The target is a DUF972 family protein from Streptococcus.

Target sequence: MEKKDILVTLDNFSNHLIRTLNELESMKVAVRESIEENTLLRLENEKLRERLSQVETGEPEKPFKQREGLHRIYLDGFHVCTYFYGQQREGECAFCDELLFRG

Starting minibinder sequence: SPPPSREELKRFLVDFAREASKMKSLEELKELHEEWMRRMVRELPGIFQFSDERLLRLLFAMNRAGENAFAGNFDPEEIEREIDEIMDA

Backbone model:
């Protein structure tokens, strides 16, 4: 095997690593966007469920409790804080609590 | 408290991202998020006038700003554009 063939093989491998790193970065972006969309869909789902309940009972729209949609996401077991938003909680989160119970 | 202006939000998030770019570990970044979350509630209490959706989108923007800056991509213009999109929605 000529030394030139070894260098070509190493160059090809290096190019594969570069492409793999770029794909990994694209996957990280896609995962983040999916988490954000999932969180927004959970919020919309809670709003629609409330509207559906009002239609089914014929009741007027109830006074809106502050942060009701976010509180429901939290009660369903997900973070609403900036670091872990949309991820599943392993217990109570003091920073989610600060957001949910301020104002 | 009146809702914060876009300029107040931009300044806050850009300053947060600038500090995030100085962090040397994921643990430091997590602690920075916790500190600046408390700071946001204290210094910008008008965010509680936002709808749940707008507030959630602001939290997303803060998370992205921190992650990108920590990874070496501190981009104030992108942060400012995201704030404009949130406030225009």
């Amino acid at each position: 095997m000529e030394k030139k063939d070894i260098l070509v093989t190493l160059d090809n491998f290096s190019n594969h690593l570069i492409r793999t790193l770029n794909e990994l970065e694209s996957m990280k972006v896609a995962v983040r966007e999916s988490i954000e969309e999932n969180t927004l869909l959970r919020l919309e789902n809670e709003k629609l469920r409330e509207r559906l309940s009002q239609v089914e009972t014929g009741e007027p729209e109830k006074p809106f409790k502050q942060r009701e949609g976010l509180h429901r996401i939290y009660l369903d077991g997900f973070h609403v804080c900036t670091y872990f938003y949309g991820q599943q909680r392993e217990g109570e989160c003091a920073f989610c609590d600060e957001l949910l119970f301020r104002g | 408290s009146p809702p914060p202006s876009r300029e107040e939000l931009k300044r806050f998030l850009v300053d947060f991202a600038r500090e995030a770019s100085k962090m040397k570990s994921l643990e430091e970044l997590k602690e920075l998020h916790e500190e600046w979350m408390r700071r946001m509630v204290r210094e910008l209490p008008g965010i509680f006038q936002f709808s749940d959706e707008r507030l959630l989108r602001l939290l997303f923007a803060m998370n992205r700003a921190g992650e990108n800056a920590f990874a070496g991509n501190f981009d104030p213009e992108e942060i400012e554009r995201e704030i404009d999109e949130i406030m225009d929605a």

All structures and binding changes described here were computed by a model that evaluated predicted interfaces, and none was measured.

## Step 1

The binder edits F48->R in helix 3, with L56->W and L59->Q in helix 4, gave a poorer predicted binder than the starting design, which remained the running best. F48 had rested against target L99, R102 and G103, L56 against target T39 and L70, and L59 against target T82. Adding charge, bulk and polarity at three hydrophobic positions may have spoiled their fit, but the variant could not be placed reliably, so its contacts were unknown.

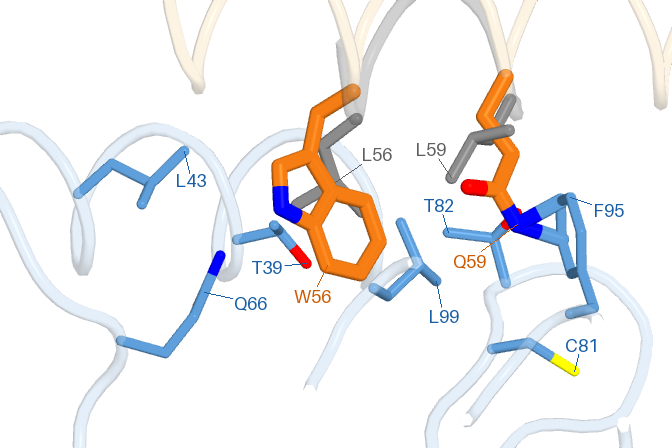
L56->W and L59->Q near target T39, T82 and L99, with old side chains in gray, new ones in orange and target residues in blue. The close-ups each come from a single predicted structure, whose polar contacts are dashed; the discussion ignores those that don't recur across predictions.

## Step 2

With F48->L, L59->H and F60->E, predicted affinity decreased sharply. In helix 4, the ring of F60 had lain across target E36, T39, L40 and Y85. No dependable pose emerged, but a glutamate here would plausibly give up that packing and bring a negative charge close to target E36.

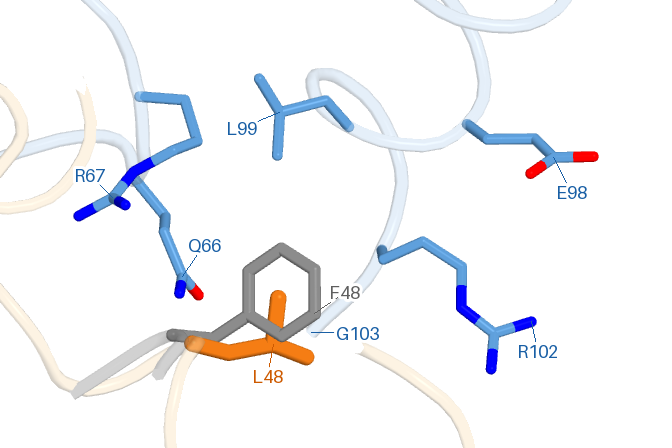
F48->L, overlaid on the earlier pose, near target L99, R102 and G103.

## Step 3

D52->L, E53->P and L59->I, all in helix 4, were predicted to impair binding severely. D52 had formed a salt bridge with target R67 and hydrogen bonds to the backbone of target G69 and L70, which a leucine side chain cannot do. E53 had only grazed the target, though proline could have altered the start of the helix. The new arrangement was unresolved.

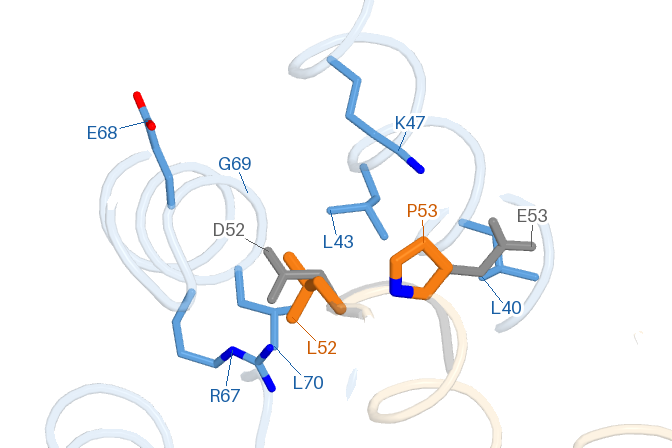
D52->L and E53->P, overlaid on the earlier pose, near target L43, R67, G69 and L70.

## Step 4

The loop edits F50->Y and S51->W, with N63->V in helix 4, were expected to reduce affinity greatly. N63 had hydrogen-bonded to target Y85 and the backbone of target T82, while F50 had bonded to target R67 through its backbone and S51 had made little contact. Branched valine, which is unfavorable in helices, may have fitted poorly, although the model offered no clear pose to check.

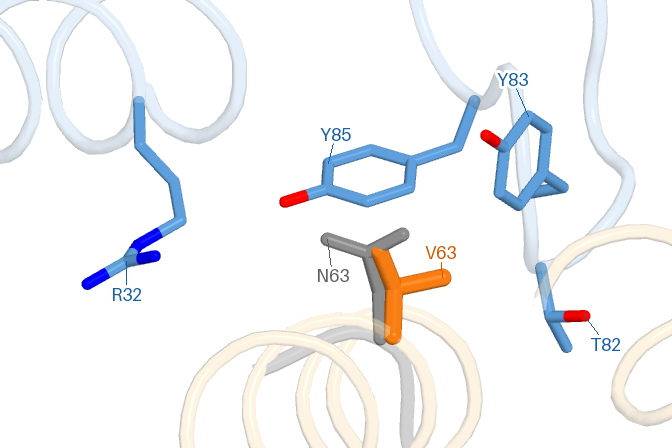
N63->V, overlaid on the earlier pose, near target T82, Y83 and Y85.

## Step 5

E53->L and F60->L produced a much poorer predicted binder. Its placement was uncertain, but E53 had merely brushed target L40, L43 and K47, which made the loss of F60 the likelier cause. Leucine is hydrophobic too, yet it lacks the broad, flat ring that had met target Y85.

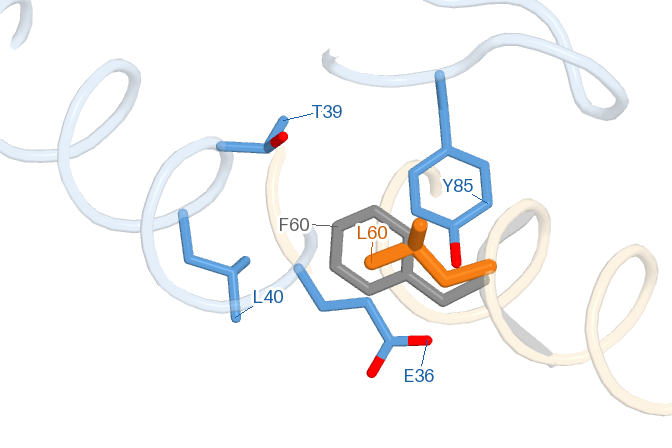
F60->L, overlaid on the earlier pose, near target E36, T39, L40 and Y85.

## Step 6

After F50->Y, S51->Q and L59->K, predicted affinity decreased. Tyrosine could in principle have kept the backbone hydrogen bond of F50. Lysine would have put a charge where L59 met target T82, which is costly if water is excluded. Without a trustworthy pose, this remained a guess.

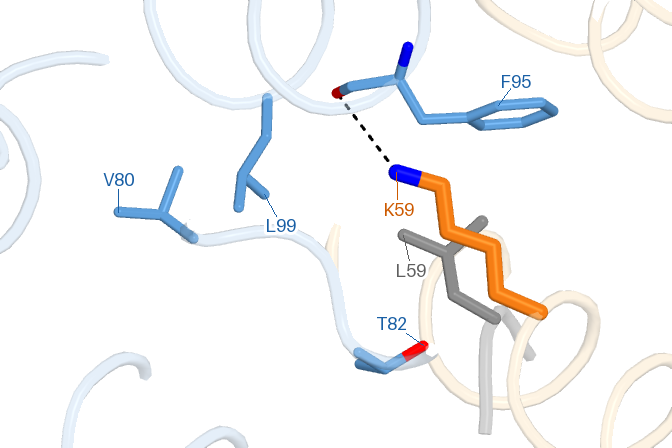
L59->K near target V80, T82, F95 and L99.

## Step 7

The variant with F48->I, F60->M and R64->K was expected to be a far weaker binder. R64, in helix 4, had leaned on target R32 and formed a salt bridge with target E36. Lysine preserved its charge, so removing two aromatic rings from the interface seemed the more probable cause, though no convincing complex was modelled.

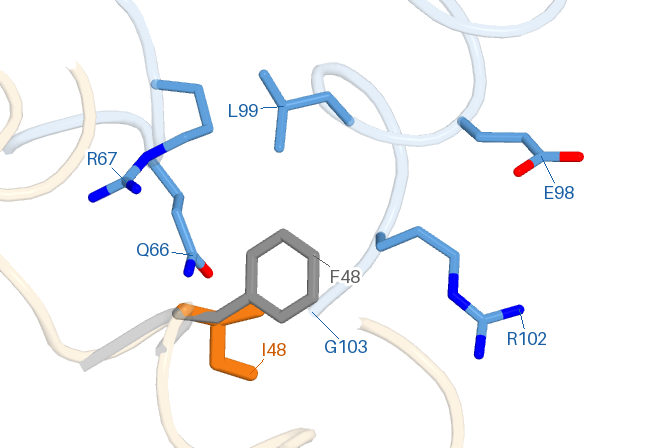
F48->I, overlaid on the earlier pose, near target L99, R102 and G103.

## Step 8

I47->N, D52->N and R64->Y were predicted to impair binding greatly. I47, in helix 3, had only skimmed target R67. The other edits removed the charges that had paired D52 with target R67 and R64 with target E36. The binding geometry was left uncertain, but the result suggested that an amide of similar shape might not substitute for the carboxylate of D52.

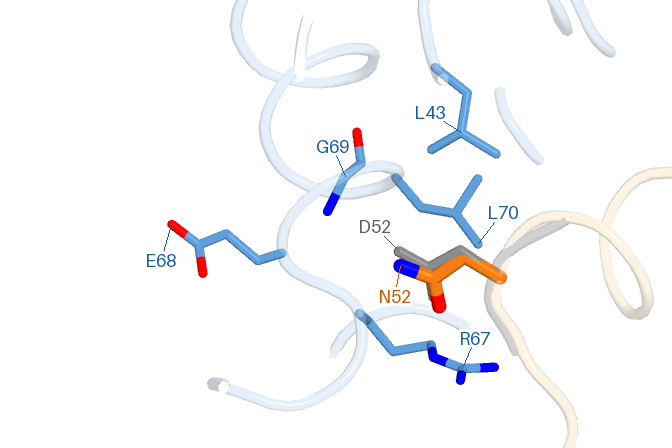
D52->N, overlaid on the earlier pose, near target R67, G69 and L70.

## Step 9

Predicted affinity decreased steeply with R57->Q and N63->M, both in helix 4. R57 had lain against target L40, and N63 had sat within hydrogen-bonding distance of the backbone of target T82. Methionine may have been too long for that space, but the variant had no well-defined pose and neither edit was tested alone.

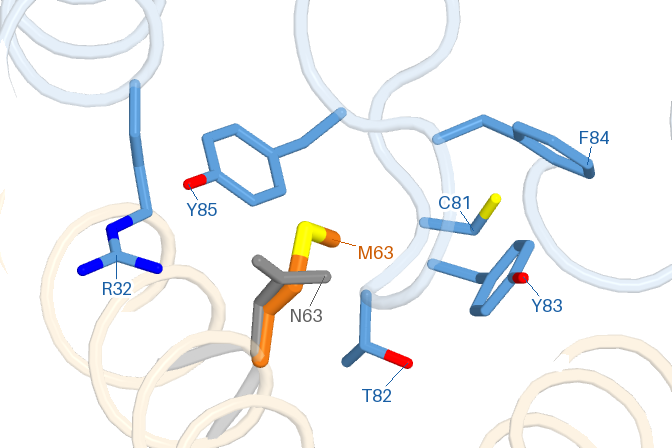
N63->M, overlaid on the earlier pose, near target T82, Y83 and Y85.

## Step 10

L29->N and H33->V in helix 2, together with F60->L, made a far poorer predicted binder. L29 had no lasting contact, whereas H33 had hydrogen-bonded to target T82 and nestled against target Y83. The model could not settle on a complex. Valine cannot make that bond, but F60->L had also accompanied a large loss in step 5, so the importance of H33 stayed open.

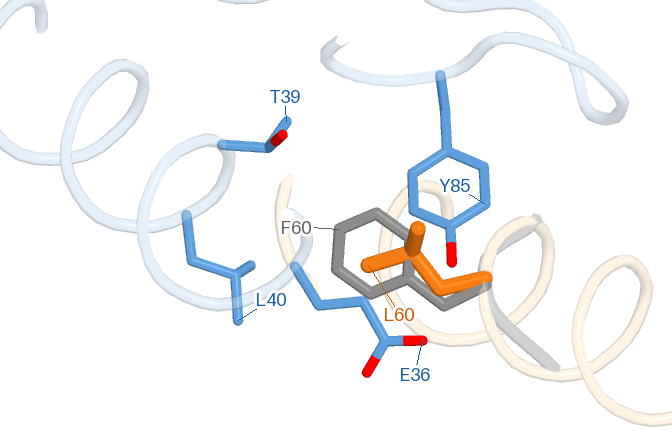
F60->L, overlaid on the earlier pose, beside target E36, T39, L40 and Y85.

## Step 11

M37->S in helix 2 and P76->E in helix 5 were expected to enhance affinity, and both were carried into a new running best. M37 had touched target C81, T82 and L99, while the small serine only just reached T82. Binder L59 gained contact with target L99, and binder R38 lost contact with target F95. Trimming the methionine may have let helix 4 settle closer. Position 76 had no regular partner on the target before or after, though replacing proline could have steadied its helix.

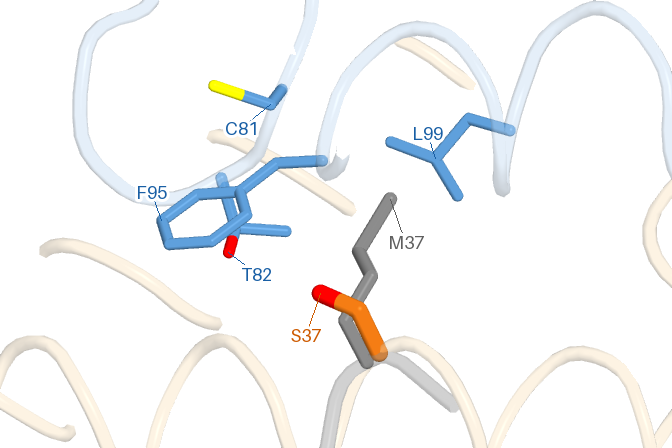
M37->S near target C81, T82, F95 and L99.

## Step 12

E34->Y and V41->S in helix 2, with F60->N, were expected to reduce affinity greatly relative to the new running best. E34 had met target F95, and V41 had met target E98 and R102. No reliable pose was found, but small polar residues at binder positions 41 and 60 probably gave up useful nonpolar surface.

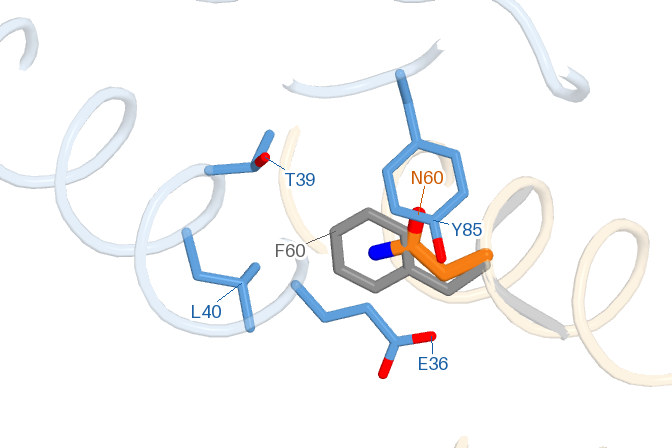
F60->N, overlaid on the earlier pose, near target E36, T39, L40 and Y85.

## Step 13

With L26->D, L59->Y and N63->G, predicted affinity increased greatly, and all three edits joined the running best. Y59 kept the contacts with target T82 and L99 and added a hydrogen bond to the backbone of L99. G63 gave up the hydrogen bonds that N63 had been making to the backbone of target T82 and Y83. Position 26, in helix 2, still only grazed target Y83.

Elsewhere, binder S37, L56 and R64 gained packing against target L99, V80 and E36, respectively, while D52 lost its bond to target L70 and F60 lost touch with target L40. A larger residue at 59 and a smaller one at 63 may have reseated helix 4. Crowding at 63 would also fit the earlier losses with valine and methionine, but no single edit could be credited.

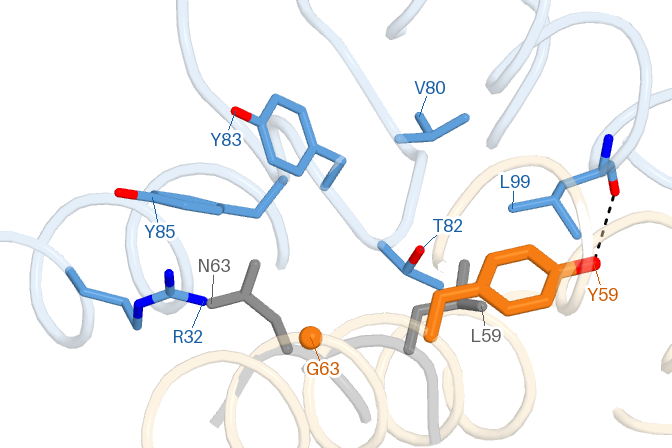
L59->Y and N63->G near target R32, T82, Y85 and L99.

## Step 14

P45->D in helix 3 and Y59->N yielded a much poorer predicted binder. Position 45 made no persistent contact in either form, which pointed toward position 59. N59 hydrogen-bonded to the backbone of target V80 and touched target C81 and T82, but no longer reached target L99. Binder S37 also lost L99, and binder L56 lost target L40 and V80. New hydrogen bonds, including ones from binder S37 and D52, apparently did not repay the lost hydrophobic packing.

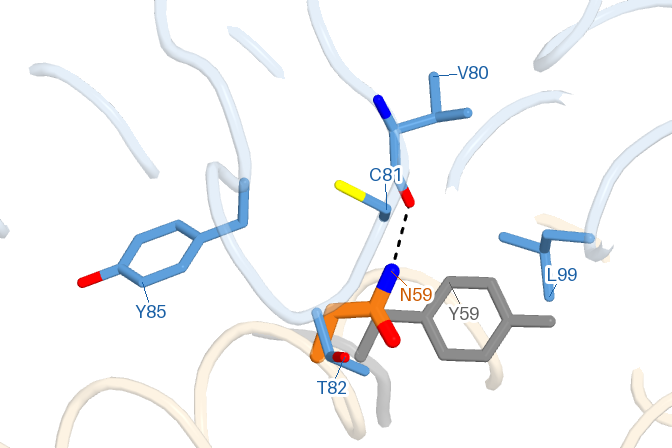
Y59->N near target V80, C81, T82 and L99.

## Step 15

D52->Y, E53->A and L55->R, all in helix 4, were predicted to impair binding heavily. D52 had fitted against target L43 and L70 and bonded to the backbone of target G69, and L55 had also touched L70. The variant's position was doubtful, but tyrosine may have been too bulky for this site, and arginine would have added positive charge near target R67.

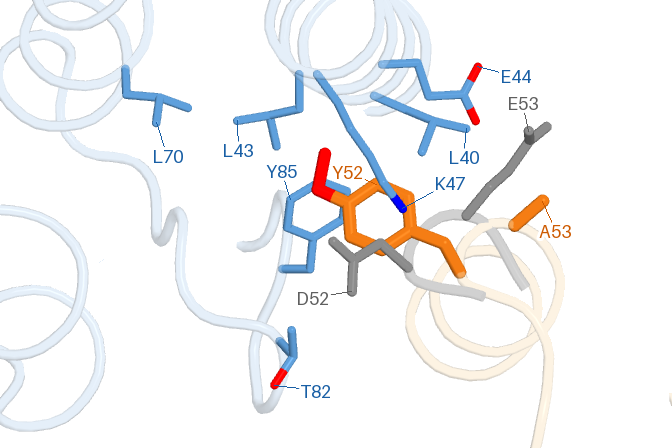
D52->Y and E53->A near target L40, L43, K47 and L70.

## Step 16

A17->G in helix 1 and E31->A in helix 2 left predicted affinity essentially unchanged, so the running best was kept without them. Neither position engaged the target consistently, before or after. Binder K30 lost its contact with target F84, at no evident cost.

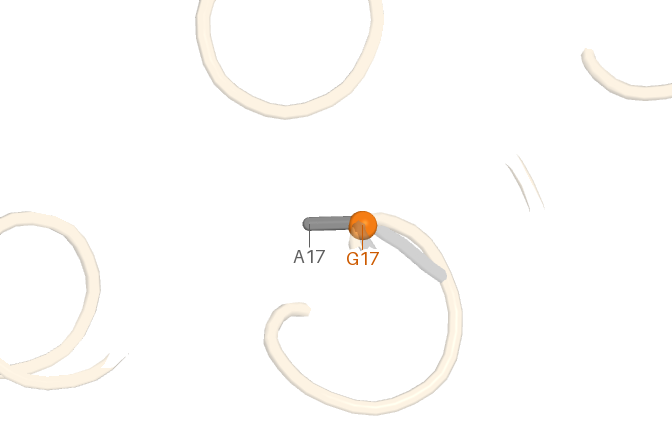
A17->G, with no target residue close enough to be drawn.

## Step 17

The variant with A17->G, the loop edit S51->E and I83->V in helix 5 was expected to be a stronger binder, and it became the running best. None of these positions held a stable contact before or after. Binder F48 shifted from target R102 to R67 and G103, and D52 gained a hydrogen bond to the backbone of target R67. Meanwhile, Y59 lost its hydrogen bond to target L99, and R64 its packing against target E36. E51 might have attracted target R67 from a distance, but the contacts did not clearly explain the gain.

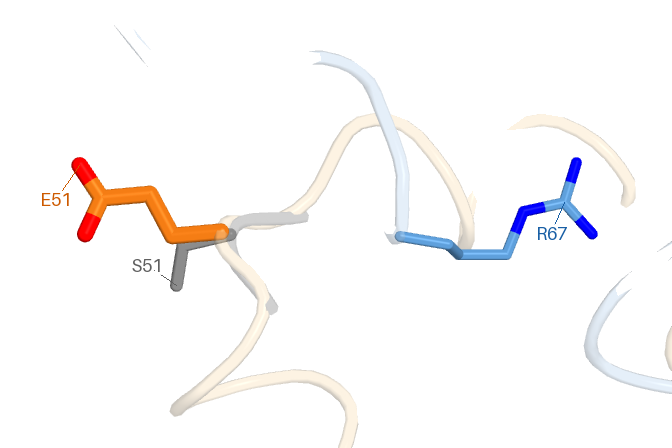
S51->E near target R67.

## The resulting design and the target's preferences

The overall best was the design from step 17, a far better predicted binder than the starting design. It carried A17->G, L26->D, M37->S, S51->E, L59->Y, N63->G, P76->E and I83->V.

Final sequence: SPPPSREELKRFLVDFGREASKMKSDEELKELHEEWSRRMVRELPGIFQFEDERLLRLYFAMGRAGENAFAGNFDEEEIEREVDEIMDA

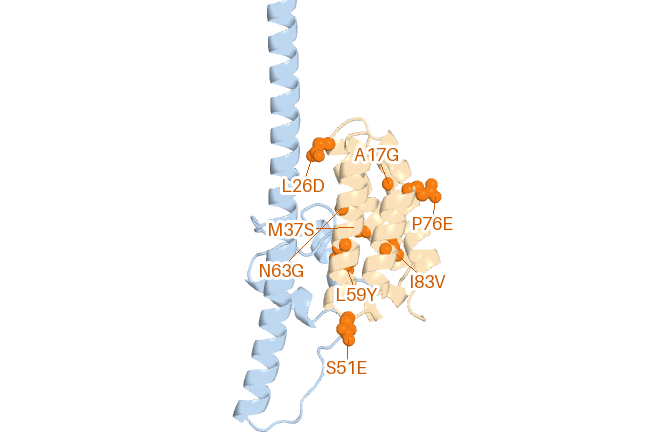
The whole final complex, with the target in pale blue, the binder in pale orange and the side chains that differ from the start as orange spheres.

The predictions favored an interface carried mainly by binder helix 4, although edits always came in groups, so each preference was an inference. Position 60 favored an aromatic ring lying across target E36, T39, L40 and Y85, as every variant with glutamate, leucine, methionine or asparagine there fared far worse. Position 52 favored a short, acidic aspartate, able to hydrogen-bond to the target backbone from R67 to L70. Position 59 favored tyrosine spanning target T82 and L99, probably more for its packing than for its hydrogen bond, which the final design lacked.

Around these, the predictions favored keeping hydrophobic L55 and L56 against target L70, aromatic F48 beside target R67 and G103, and positively charged R64 opposite target E36. Binder helix 2 added support through K30, H33 and E34 around target T82, Y83 and F95. Small residues at binder positions 37 and 63 accompanied gains in predicted affinity despite making fewer contacts themselves.

The predictions argued against removing the rings at binder positions 48 and 60, neutralizing or enlarging D52, placing a small polar or a charged side chain at 59, and filling 63 with a branched or long hydrophobic one.